# Designing a nanobody against a cold-shock domain

A lone tryptophan stands out among the aromatic rings and lysines at the binding site of our target, a cold-shock domain (CSD)-containing protein.

Target sequence: MDERETGVVKWFNDKKGYGFISRESGEDVFVHYTSIAGEGFRSLAEGERVEFTIKQDHKGQAAVDVRKL

Starting nanobody: EVQLVESGGGVVQPGGSLRLSCAASGFTSGDLLFYWYRQAAGIERELIASIFLEDSTDYVDSVKGRFTISRDNSENTMYLQMNSLRAEDTGLYYCTAIAVDLDDSRRPDDYDYWGQGTLVTVSS

In silico complex, binder last:
Amino acid sequence: MDERETGVVKWFNDKKGYGFISRESGEDVFVHYTSIAGEGFRSLAEGERVEFTIKQDHKGQAAVDVRKL
Amino acid sequence: EVQLVESGGGVVQPGGSLRLSCAASGFTSGDLLFYWYRQAAGIERELIASIFLEDSTDYVDSVKGRFTISRDNSENTMYLQMNSLRAEDTGLYYCTAIAVDLDDSRRPDDYDYWGQGTLVTVSS
Repeated sequence: MDERETGVVKWFNDKKGYGFISRESGEDVFVHYTSIAGEGFRSLAEGERVEFTIKQDHKGQAAVDVRKL
Repeated sequence: EVQLVESGGGVVQPGGSLRLSCAASGFTSGDLLFYWYRQAAGIERELIASIFLEDSTDYVDSVKGRFTISRDNSENTMYLQMNSLRAEDTGLYYCTAIAVDLDDSRRPDDYDYWGQGTLVTVSS
């Protein structure tokens, strides 16, 4: 049962396809373009609203199934 | 000192297989984002595969179903298994990596770390 959150893109490096999302509560969460819905090289814009699920990794949390709102 | 060393290139027949490796050393902490690029003569360097988490991968269409990217987190090593090789896969294959700290959301200085490349030749 995967709970969806919404957040705002804090910054995103368009060349390497990674950045961070500001959550309404909790720590900012890492996002890599491979976890953004779509095909090919995907990117996000700073300030963009997104929906996602948090995945626990042994080195921290990451956003997965990231969709632009 | 951060280093990326590609290996596993060689000469193969069409339909053959090669396994490329990218060994990363000198990274002290964080997690690695890994990317494979290739460059054929007279063409710009092309991103062909990327990996972050075990199941967070992407491929360009021309290699989907034939190439598989994977990683060994205990050794900071990335692999590219190349099956069903074609003449158009001939080129110099580069790996690159970025160290990221999943707990530090400050925008880092972004340095590209590149290996010297490993040559793949598919000859008919």

Every structure and binding outcome here is a computed prediction, with no experimental measurement behind it. Each variant is made from and compared with the incumbent, the best design so far, and only improvements are carried forward. Numbering runs sequentially along each chain, without an antibody scheme, and residues belong to the binder unless marked as the target's.

## D110P

Problem: D110 in CDR3 grazes target N13 and K16. Should D110P be avoided?

Solution: Yes, predicted binding drops. The variant has no reliably modelled pose, so its contacts cannot tell us why.

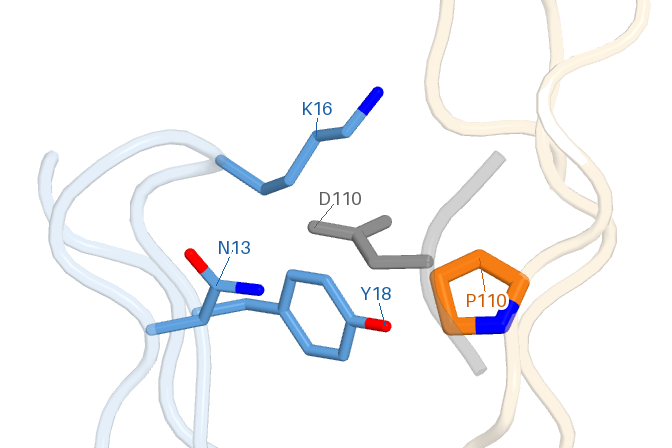
D110P near target N13, K16 and Y18, with the old side chain gray, the new one orange and target residues blue. Here and below, any dashes link polar atoms that lie close in one sampled model; only those that persist from model to model count as bonds in the text.

## D31Y

Problem: D31 in CDR1 rests against target K59, close to the negative target D57. Would D31Y be expected to bind the target less well than the incumbent?

Solution: No, better binding is predicted, and this variant becomes the incumbent. Tyrosine keeps the lysine contact, while S56 now meets target T34. Removing repulsion between two aspartates probably helps.

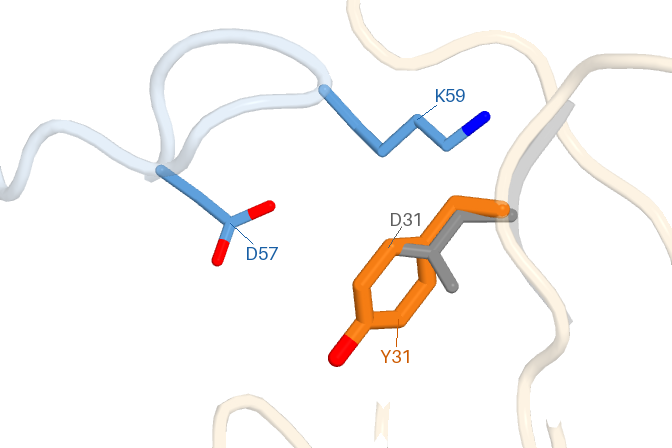
D31Y beside target D57 and K59.

## Y31W, S56T and R107M

Problem: Y31 touches target K59, S56 in CDR2 touches target T34 and hydrogen-bonds to target S35, and R107 in CDR3 lies against target W11. Suppose Y31W, S56T and R107M are present. Is this predicted to be a poorer binder?

Solution: Yes, a poorer one is predicted. W31 contacts target D57 and K59, and M107 retains target W11, but T56 only skims its neighbours. L53 loses target D57, and L102 loses target K59. No single mutation can be blamed.

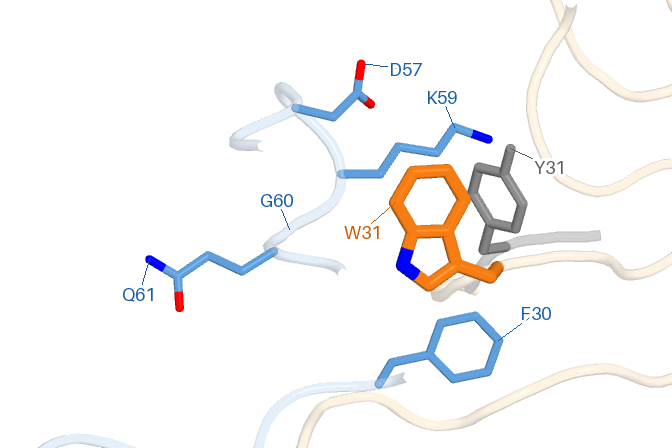
Y31W with target D57, K59 and their neighbours.

## S29W

Problem: S29 in CDR1 just brushes target K59. Should S29W be avoided?

Solution: Not necessarily; it is predicted to be neutral. The tryptophan finds no lasting target contact, so its large ring apparently goes unused.

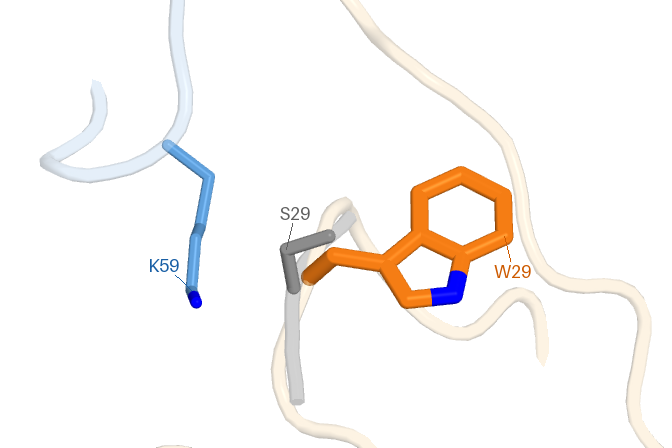
S29W near target K59.

## S29G

Problem: S29G removes that same lightly touching side chain. Would this variant be expected to bind less well than the incumbent?

Solution: No, comparable binding is expected, and S29 stays. Glycine makes no persistent target contact, suggesting that the serine contributes little.

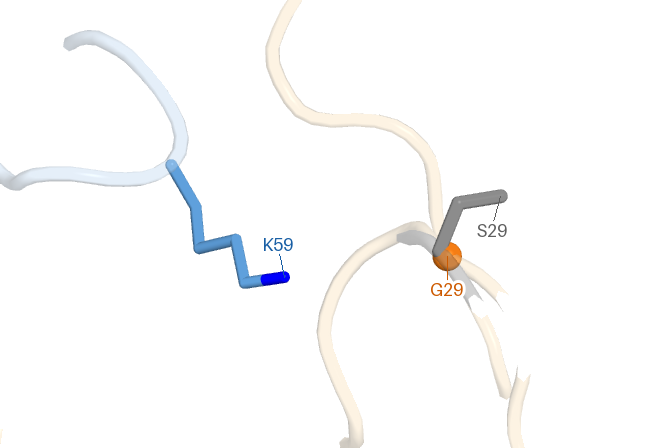
S29G near target K59.

## F27W and G30L

Problem: In CDR1, F27 has no stable target contact and G30 grazes target K59. Suppose F27W and G30L are present. Does predicted binding suffer?

Solution: No, modelled binding improves, and both mutations are kept. The backbones of L30 and T28 hydrogen-bond to target K59, while W27 still lacks a steady partner. The pair may favor a loop shape that presents its backbone to the lysine.

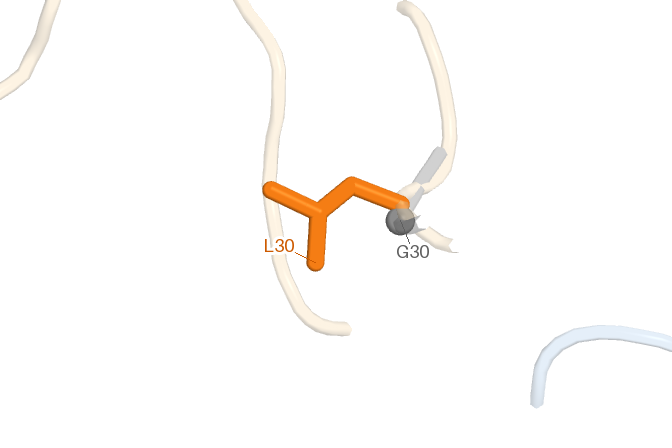
G30L, with no target residue near enough to draw.

## S50V

Problem: S50 in CDR2 sits against target Y33 and hydrogen-bonds to it. Should S50V be avoided?

Solution: Yes, computed binding drops. Valine still touches the ring but has no hydroxyl to make the bond. L33 also loses target Y18 and F30, and Y35 loses its hydrogen bond to target H32. The branched side chain may disturb the surrounding fit.

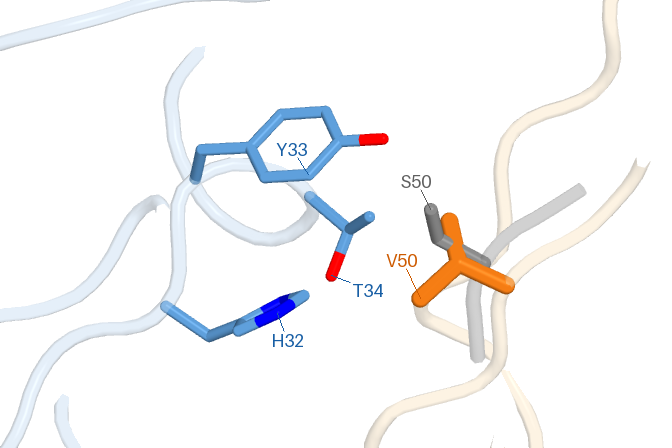
S50V beside target H32, Y33 and T34.

## L30V, D103S and D104L

Problem: The L30 backbone bonds to target K59. In CDR3, D103 skims target K59, G60 and Q61, and D104 skims target F20. Would the variant with L30V, D103S and D104L be expected to bind less well?

Solution: Yes, it is predicted to bind far less well. V30 loses the backbone bond, S103 has no steady partner, and L104 remains marginal. Although I98 gains target Y18, D110 loses its hydrogen bond there and L53 loses target D57. The lost bonds may matter, but the mutations' effects cannot be separated.

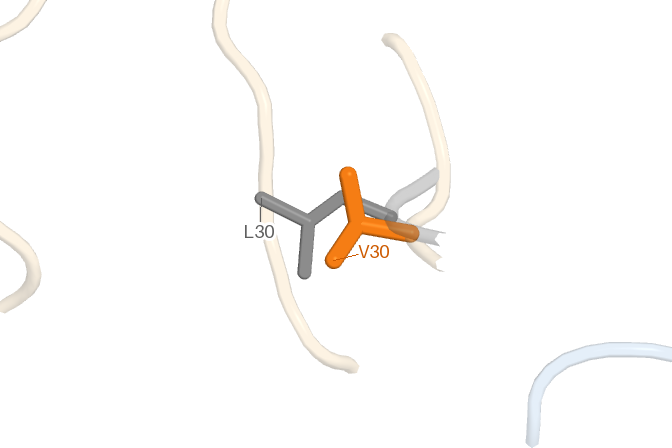
L30V, with no target residue within drawing range.

## S56L

Problem: S56 touches target T34, bonds to it through the backbone, and hydrogen-bonds to target S35. Suppose S56L is present. Is this expected to be a poorer binder?

Solution: No, a better one is predicted, and L56 joins the incumbent. Leucine gives up both bonds and settles against target S35. Exposed hydrogen bonds compete with water, so nonpolar packing may be worth more here.

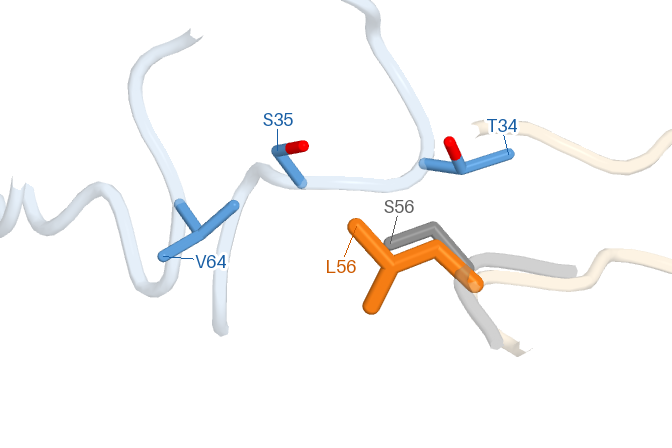
S56L with target T34, S35 and V64.

## F52N and D101S

Problem: F52 in CDR2 nestles against target F30, H32 and A62, while D101 in CDR3 grazes target F20. Should F52N with D101S be avoided?

Solution: Yes, predicted binding drops sharply, and no dependable pose emerges. Replacing a well-packed ring with a small polar amide is the likelier cause, though D101S may contribute.

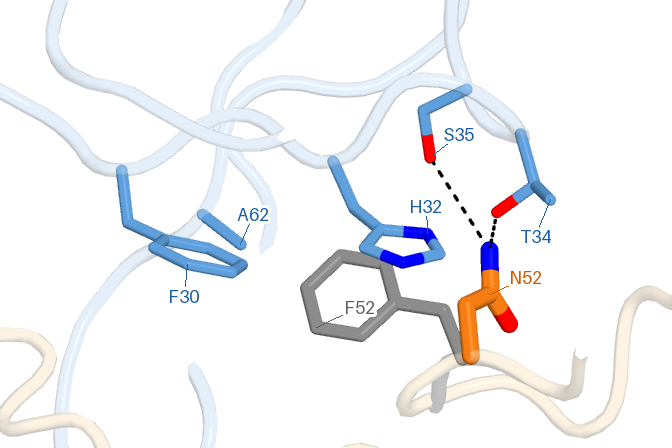
F52N facing target F30, H32, A62 and nearby residues.

## S105G and R107V

Problem: S105 in CDR3 hydrogen-bonds to target K10 and D28, makes a backbone bond to target W11, and touches target F20. R107 lies on target W11. Would the variant with S105G and R107V be expected to bind less well than the incumbent?

Solution: No, comparable binding is predicted. G105 makes backbone bonds to target K10 and W11, and V107 retains the tryptophan contact. Y31 gains target D57 and P108 gains target Y18, perhaps offsetting the missing hydroxyl.

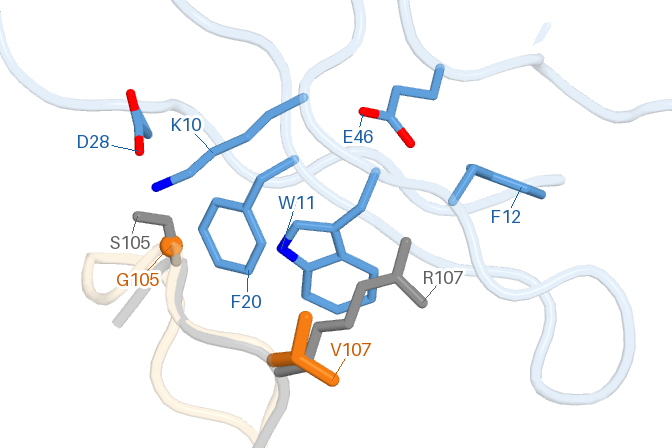
S105G and R107V among target residues including K10, W11, F20 and D28.

## V100Y and R106F

Problem: In CDR3, V100 presses against target Y18 and F30, and R106 brushes target W11. Suppose V100Y and R106F are present. Does modelled binding suffer?

Solution: Yes, a far poorer binder is predicted. Y100 keeps only target F30, and F106 scarcely reaches target K10 and W11. Y31 gains contact with target K59, but L30 loses its backbone bond there. Tyrosine may be too bulky for valine's niche, although its effect is not isolated.

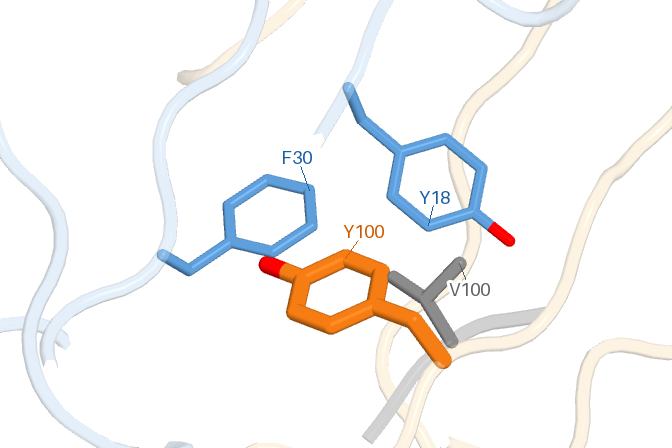
V100Y beside target Y18 and F30.

## D104N

Problem: D104 lightly touches target F20. Should D104N be avoided?

Solution: Not necessarily; the computed effect is neutral. Asparagine makes the same faint contact, and Y31 gains target D57. The negative charge at 104 seems dispensable.

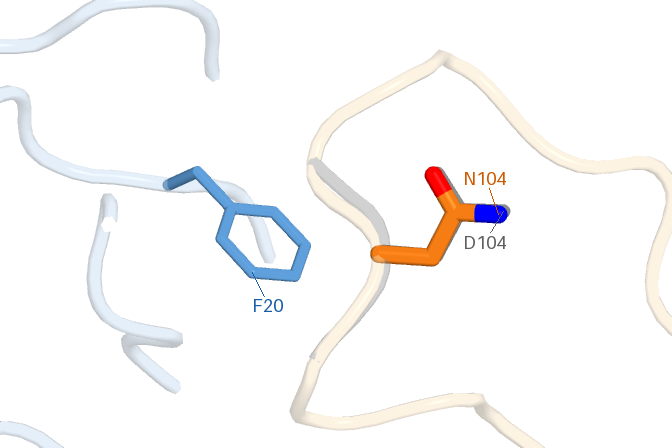
D104N near target F20.

## L33Q and D104W

Problem: L33 in CDR1 lies against target F30 and H32, while D104 grazes target F20. Would the variant with L33Q and D104W be expected to bind less well?

Solution: Yes, predicted binding is far weaker, with no trustworthy pose. A polar amide may suit the aromatic patch less well than leucine, but the bulky W104 could also interfere.

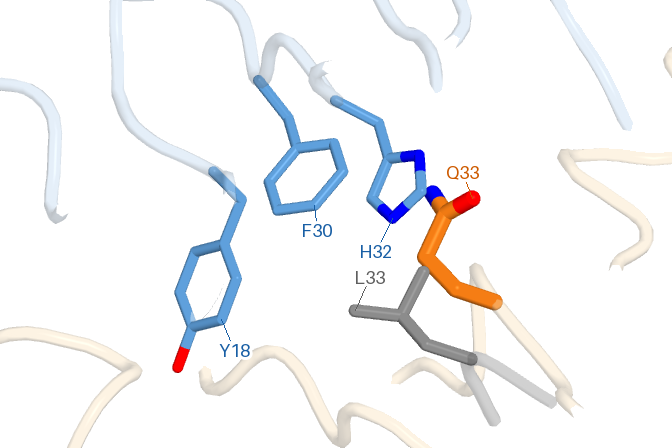
L33Q facing target Y18, F30 and H32.

## R107K and D110P

Problem: R107 contacts target W11. D110 now forms a salt bridge with target K16 and a hydrogen bond with target Y18. Suppose R107K and D110P are present. Is this expected to be a poorer binder?

Solution: No, it is predicted to be about as good as before. K107 keeps target W11, and P110 rests on target K16 and Y18, perhaps trading polar bonds for packing. D110P alone fares worse in the starting design, so its effect appears to depend on context.

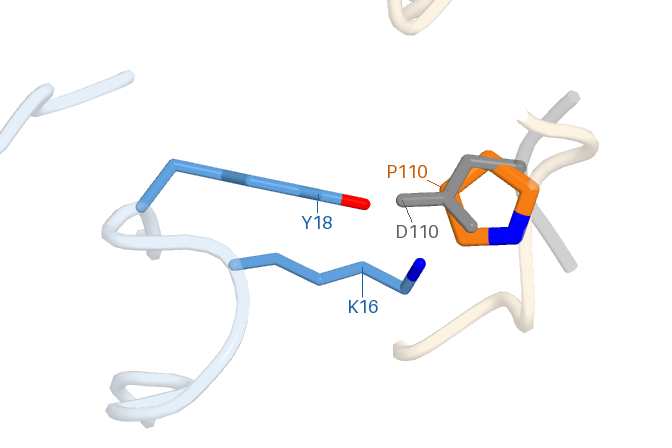
D110P beside target K16 and Y18.

## L102I, D103R and R106E

Problem: In CDR3, L102 contacts target F30, K59 and G60, D103 skims target K59 through Q61, and R106 brushes target W11. Should the combination of L102I, D103R and R106E be avoided?

Solution: No, it boosts predicted binding, and all three are kept. I102 preserves leucine's contacts, R103 lies along target K59 and G60, and L56 gains target V64. E106 forms a salt bridge with target K10, despite the nearby negative target D28. The bridge and added packing plausibly outweigh that repulsion, but the credit belongs to the set.

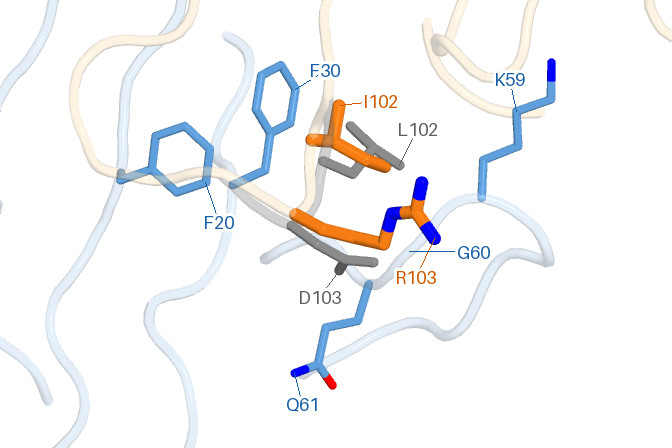
L102I and D103R with target F20, F30, K59, G60 and Q61.

## S29Y

Problem: S29 still only grazes target K59. Would S29Y be expected to bind less well than the incumbent?

Solution: No, comparable binding is expected. Tyrosine touches the lysine just as faintly. Together with tryptophan and glycine, it suggests a position indifferent to size.

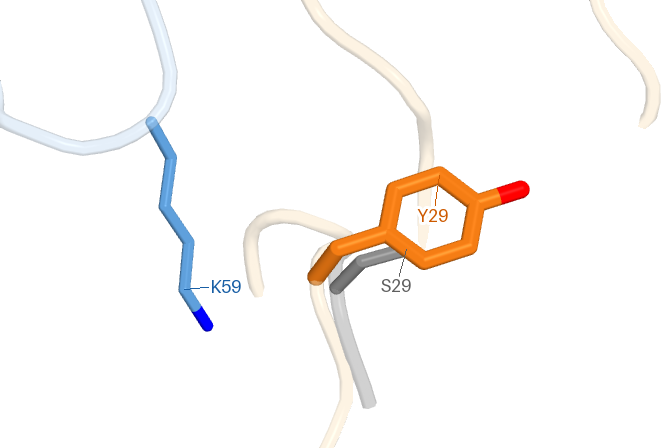
S29Y near target K59.

## T57Q and D110E

Problem: T57 in CDR2 brushes target T34 and R42. D110 sits against target K16 and Y18, making its salt bridge and hydrogen bond. Suppose T57Q and D110E are present. Does computed binding suffer?

Solution: Yes, a poorer binder is predicted. Q57 grazes only target R42. E110 keeps both polar bonds but loses packing against target Y18, and L56 loses target V64. Either longer side chain might loosen the fit.

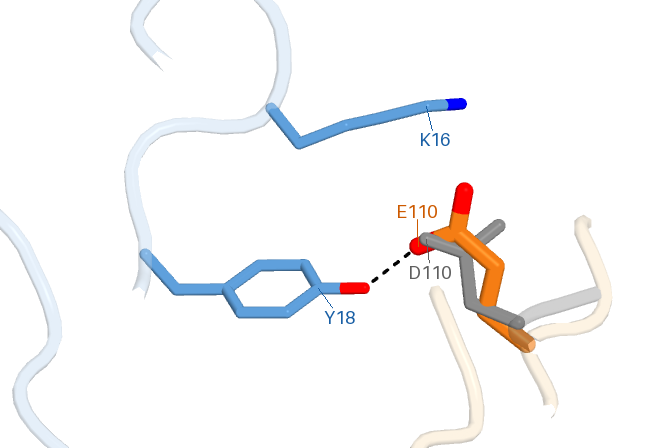
D110E beside target K16 and Y18.

## What this target wants from a binder

The best design carries F27W, G30L, D31Y, S56L, L102I, D103R and R106E. It is predicted to bind far better than the start, with a confidently modelled interface.

Final sequence: EVQLVESGGGVVQPGGSLRLSCAASGWTSLYLLFYWYRQAAGIERELIASIFLEDLTDYVDSVKGRFTISRDNSENTMYLQMNSLRAEDTGLYYCTAIAVDIRDSERPDDYDYWGQGTLVTVSS

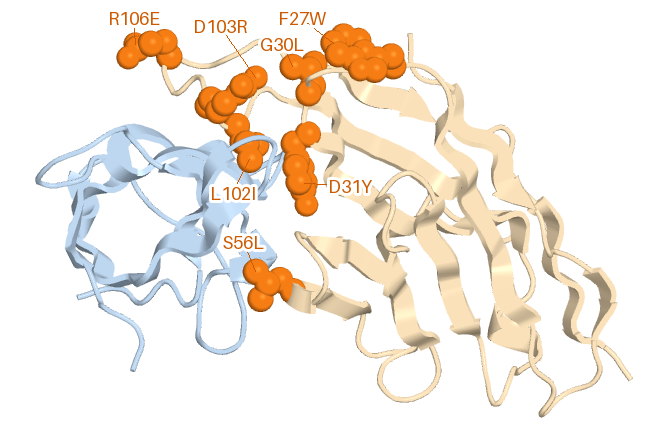
The final complex, with the target pale blue, the binder pale orange and mutated side chains as orange spheres.

The predictions favor a nonpolar centre around target F30: leucine at 33, phenylalanine at 52, compact valine at 100, and leucine or isoleucine at 102. Target W11 is covered by P108 and position 107, where several side chains maintain contact.

Around this centre, they favor matched polar groups. Y35 bonds to target H32, S50 and D58 to target Y33, and the CDR1 backbone to target K59. D55, D58, E106 and D110 pair with target K55, R42, K10 and K16, respectively. At the rim, uncharged tyrosine suits 31, leucine suits 56 and arginine packs well at 103, while 29 tolerates small and large residues.

The predictions disfavor aspartate at 31 and valine at 50. Less certainly, because these mutations come in combinations, they warn against polar amides at 33 or 52, a large ring at 100, and lengthening 57 and 110 together.